User: The target is a Coat F domain-containing protein from Desulfitobacteriaceae.

Target sequence: MTVQADLEKAVAAAQSALGTYETFSASTLDDSAKQMFKEMSSDMERHVALLRGRLAYVTQNNSMNKSLS

Starting antibody, with heavy (HC) and light (LC) chains each numbered sequentially: VH: EVQLEESGGGLVTPGGSLRLSCAASGYTDKNSYASWVRQTPEKRLEWVAFIKTRSNVKSYPDTVKGRFTISRDDAKNTLYLQMSSLQSEDTAMYYCTRGQTWQLEYWGRGTTLTVSS VL: QAVVTQESALTTSPGETVTLTCRSSTGAVTDRNFPNWVQEKPDHLFTGLIGAMNNRFAGVPVRFSGSLIGGKAALTITGAQTEDEAIYFCALRYGDHLVFGGGTKLTVL

Expert: All structures and binding effects here are model predictions, so experiments might show something different.

User: Can you help me understand how HC S55D with LC R32E affects recognition of the target?

Expert: Predicted recognition suffers badly, and the starting design remains the incumbent. HC S55 hydrogen-bonds to target E22, and LC R32 forms a salt bridge with target D43. The variant has no reliable pose, but both replacements would put acid against acid, which suggests repulsion.

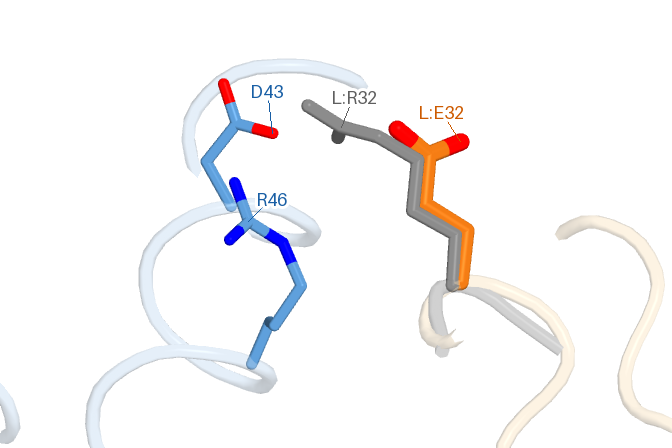
LC R32E, overlaid on the earlier pose near target D43 and R46, with the old side chain gray, the new one orange and target residues blue. In every panel, a dashed line is a polar contact in that particular model; only those that persist from model to model count as bonds in the text.

User: Would HC Y33K with HC K52N disrupt binding?

Expert: Yes, predicted binding weakens. Y33 hydrogen-bonds to and rests against target E45, while K52 pairs with both E22 and E45. The new contacts are uncertain, but relocating the lysine apparently cannot replace that arrangement.

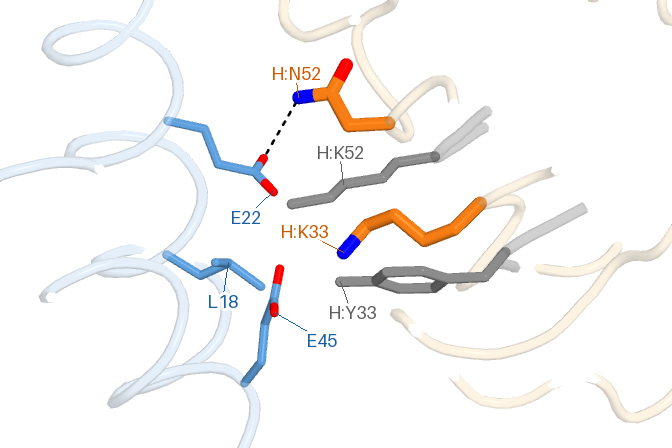
HC Y33K and K52N with target L18, E22 and E45.

User: HC N31T with HC V57Y: keep or toss?

Expert: Toss; modelled binding is far worse. N31 hydrogen-bonds to target Q15, and V57 grazes E22. Tyrosine may be too bulky there, though without a trustworthy pose neither replacement can be singled out.

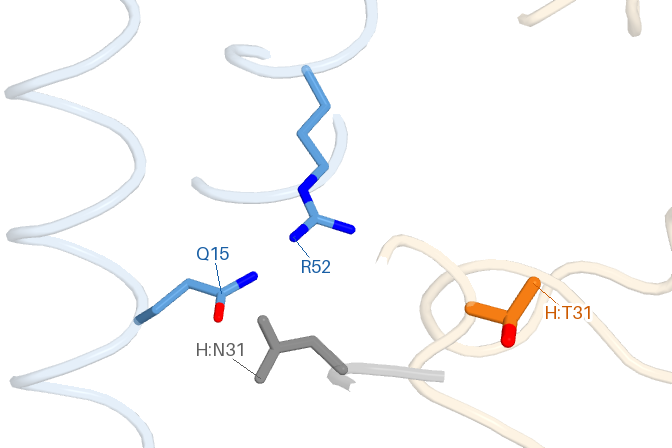
HC N31T, overlaid on the earlier pose, with target Q15 and R52.

User: Explain briefly how HC S55D with LC D31S changes binding.

Expert: It sharply erodes predicted binding, leaving the pose unresolved. LC D31 lies against target R46, so serine removes a complementary charge. HC S55D again sets an acid beside target E22, making it a suspect in both drops.

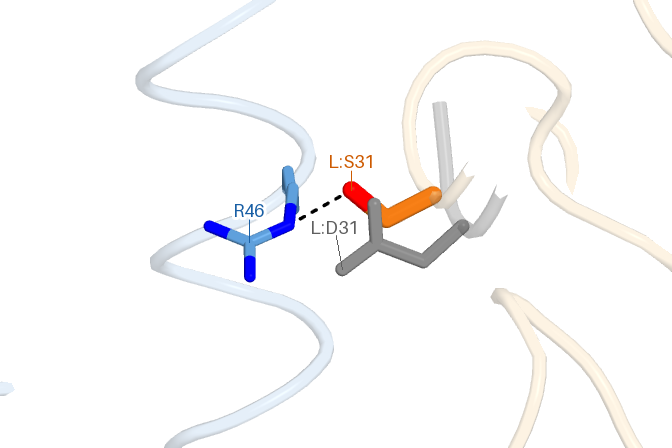
LC D31S with target R46.

User: Thinking about LC R32K with LC R93P. Worth it?

Expert: Probably not; binding is predicted to fall steeply, with no settled pose. Lysine retains the charge that R32 offers target D43, but proline cannot reproduce R93's hydrogen bond to S42 or salt bridge to E45, and may distort the loop.

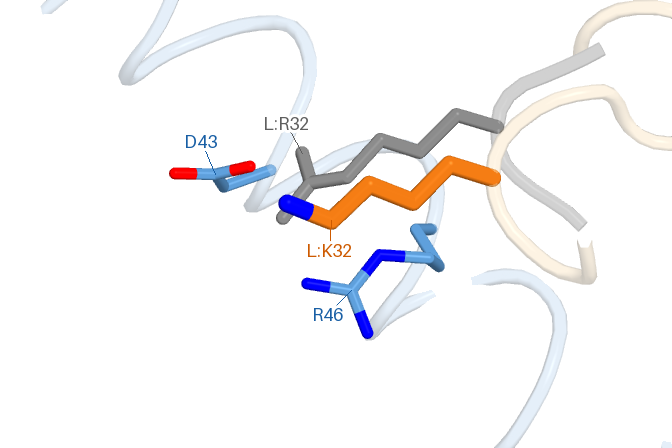
LC R32K, overlaid on the earlier pose, with target D43 and R46.

User: Is it true that LC F34S with LC R93K leaves binding unaffected?

Expert: No, it is expected to drop. F34 sits against target E45 and R46, a surface serine is probably too small to cover. Lysine keeps R93's charge but has fewer hydrogen-bonding options. Where the variant sits is unclear.

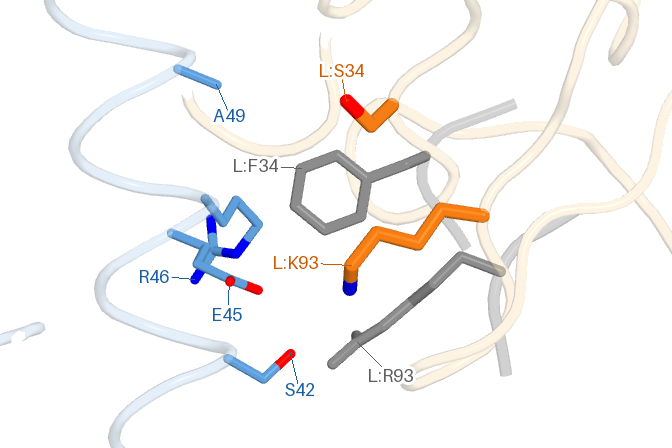
LC R93K and F34S with target S42, E45, R46 and A49.

User: How do HC N31D and HC R54N together affect recognition?

Expert: Predicted recognition suffers. In the incumbent, N31 hydrogen-bonds to target Q15, while R54 touches L18 and pairs with E22. The loops become more negative near an acidic patch, but no dependable pose shows whether that is the cause.

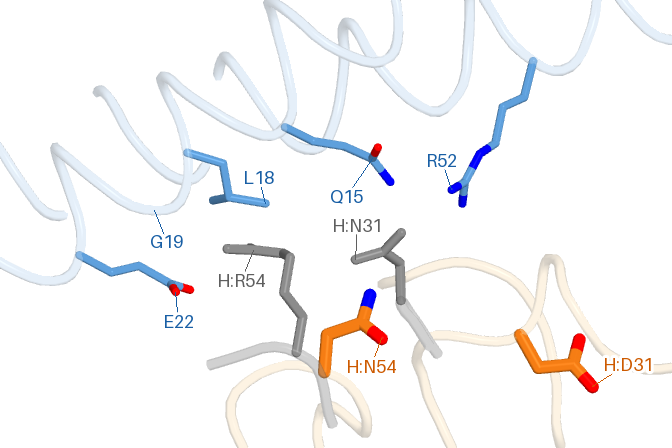
HC R54N and N31D with target Q15, L18, G19, E22 and R52.

User: Would LC R32G with LC F34V disrupt binding?

Expert: Yes, severely, according to the prediction, which cannot place the variant with confidence. Both original side chains lie against target R46, with R32 also reaching D43 and F34 covering E45. Shrinking both plausibly strips away too much surface.

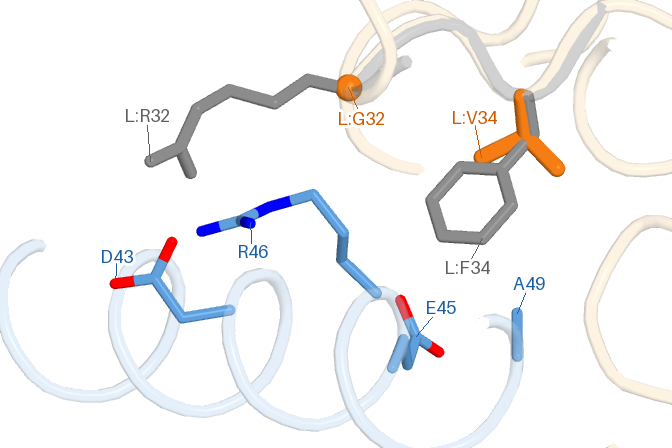
LC R32G and F34V, overlaid on the earlier pose, with target D43, E45, R46 and A49.

User: HC Q103E with LC M53L: keep or toss?

Expert: Keep; predicted binding improves, making this the incumbent. HC Q103 only brushes target A49, whereas glutamate forms a salt bridge with R52. Meanwhile, HC D29 and Q100 lose their bonds to R52, and LC F34 gains contact with A49. LC 53 has no lasting target contact either way, so the new charge pair is the likelier cause, though it is not tested alone.

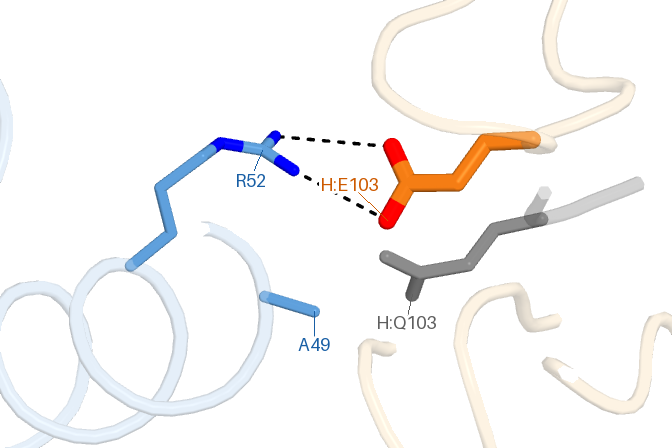
HC Q103E with target A49 and R52.

User: What do HC N31S and HC K52H do to binding?

Expert: They greatly erode predicted binding, and no clear pose emerges. N31 now only skims target Q15, but K52 still bridges E22 and E45. Histidine, shorter and mostly uncharged, probably cannot hold both acids.

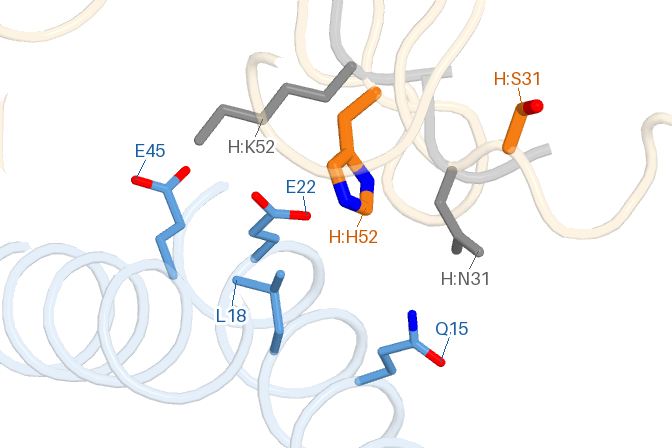
HC K52H and N31S with target Q15, L18, E22 and E45.

User: Thinking about HC K52Y with LC R93A. Worth it?

Expert: Probably not; binding is predicted to fall. The antibody shifts to another pose, where HC Y52 meets target G19, T20 and T23, hydrogen-bonding to T23 and the G19 backbone. LC A93 makes no stable contact. These gains apparently cannot repay the lost salt bridges to E22 and E45.

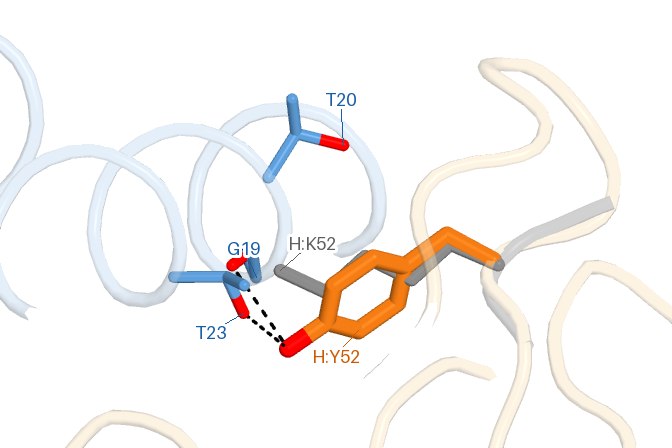
HC K52Y with target G19, T20 and T23, the old binder overlaid on the new pose.

User: Is it true that HC N31P with HC S55N leaves binding unaffected?

Expert: No, computed binding drops. N55 preserves the hydrogen bond to target E22 but not serine's close packing. P31 loses a faint contact with target Q15, and HC R54 also releases Q15, perhaps because the loops shift.

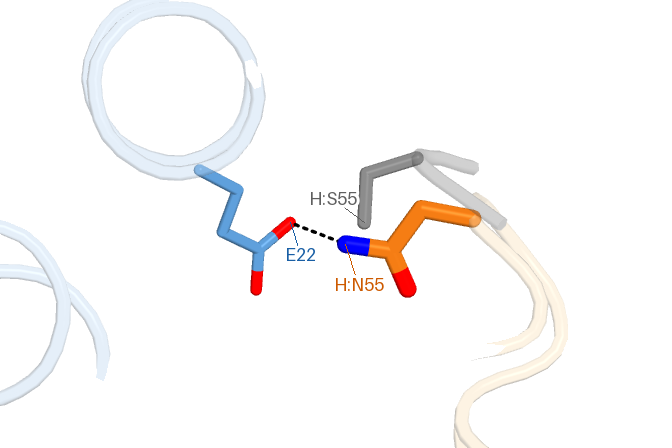
HC S55N with target E22.

User: What is the effect of HC R54D with LC R93K on recognition?

Expert: Predicted recognition looks essentially the same, so the incumbent stays. HC D54 gives up arginine's hydrogen bond to the target Q15 backbone, and LC K93 merely grazes E45, losing R93's bonds to S42 and E45. New contacts may compensate: HC N31 reaches Q15 and L18, and HC Y33 settles against E45. Neither arginine seems indispensable here.

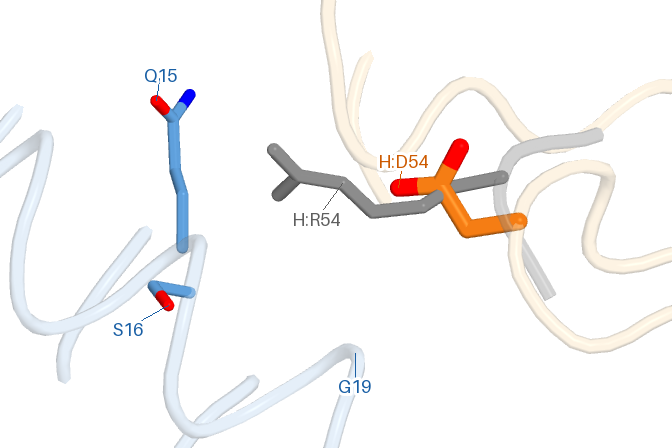
HC R54D with target Q15, S16 and G19.

User: Would HC V57I with LC R32Y disrupt binding?

Expert: No, it enhances predicted binding and becomes the incumbent. The larger HC I57 turns a glancing contact with target E22 into proper packing. LC Y32 trades the salt bridge to D43 for a hydrogen bond and still lies against R46, without arginine's like charge. Either replacement, or both, could explain the gain.

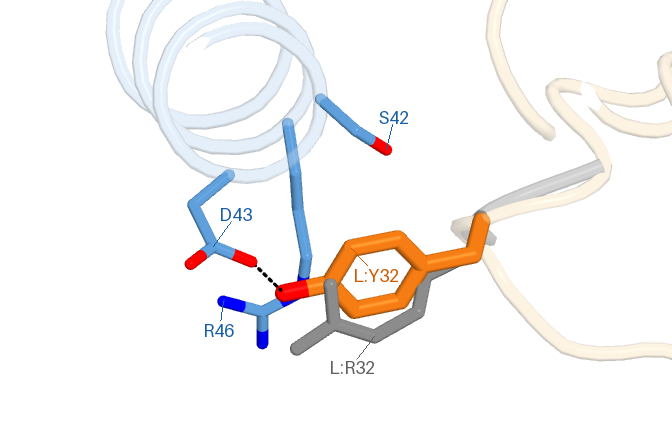
LC R32Y with target S42, D43 and R46.

User: LC Y32T with LC F34W: keep or toss?

Expert: Toss; modelled binding worsens greatly. T32 loses tyrosine's hold on target D43 and R46, while W34 keeps E45 and A49 but loses R46. HC T101 and W102 also stop packing against E45. Uncovering R46 and unsettling its neighbor may account for the drop.

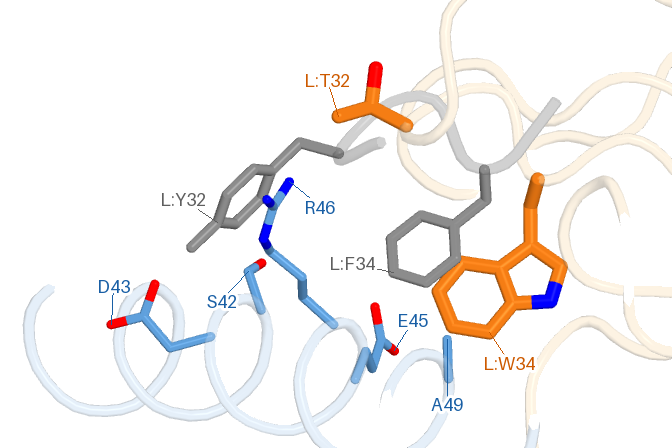
LC F34W and Y32T with target S42, D43, E45, R46 and A49.

User: Explain briefly how LC P35A with LC L98W changes binding.

Expert: It boosts predicted binding, giving a new incumbent. Neither position consistently touches the target, before or after, so direct contacts do not explain this. HC Q100 regains its hydrogen bond to target R52, possibly through a change in how the loops are supported.

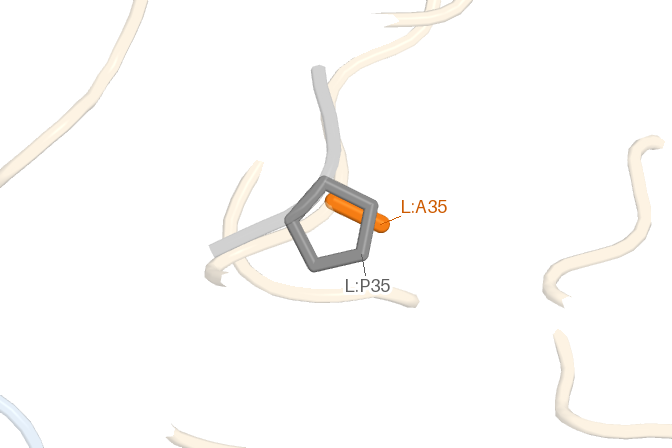
LC P35A, with no target residue close enough to draw.

User: Which design is best overall?

Expert: This incumbent, carrying HC V57I and Q103E with LC R32Y, P35A, M53L and L98W. Its predicted binding is far better than the start's, with moderate confidence in the interface.

Final sequence: VH: EVQLEESGGGLVTPGGSLRLSCAASGYTDKNSYASWVRQTPEKRLEWVAFIKTRSNIKSYPDTVKGRFTISRDDAKNTLYLQMSSLQSEDTAMYYCTRGQTWELEYWGRGTTLTVSS VL: QAVVTQESALTTSPGETVTLTCRSSTGAVTDYNFANWVQEKPDHLFTGLIGALNNRFAGVPVRFSGSLIGGKAALTITGAQTEDEAIYFCALRYGDHWVFGGGTKLTVL

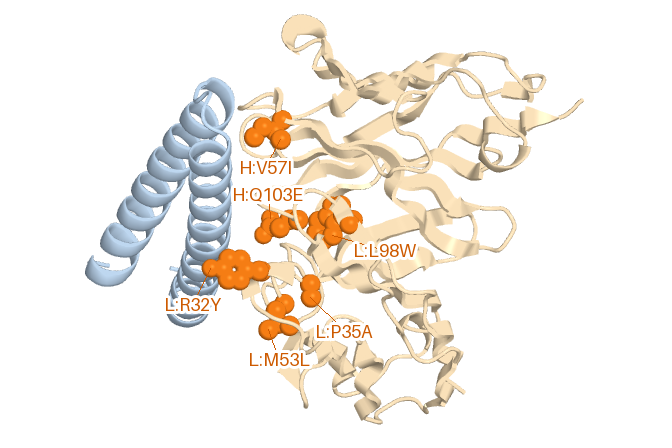
The final complex, with the target pale blue, the binder pale orange and side chains that differ from the start as orange spheres.

User: What does this target want from a binder?

Expert: The predictions favor matching the charges on its helical surface while covering those side chains closely. Target E22 and E45 suit a long cation at HC K52. Around E22, they favor small, polar HC S55 and aliphatic HC I57. E45 is also held by HC Y33, T101 and W102 and by LC R93, although lysine at LC 93 is tolerated in one pairing.

Target R52 suits acidic HC E103 and polar HC Q100. R46 suits acidic LC D31 and the aromatic rings of LC Y32 and F34, with the tyrosine's hydroxyl reaching D43.

The predictions disfavor acids at HC 55 or LC 32, replacing HC K52, small residues at LC 32 or 34, and proline at LC 93. Because every step pairs two replacements, these individual preferences remain inferences.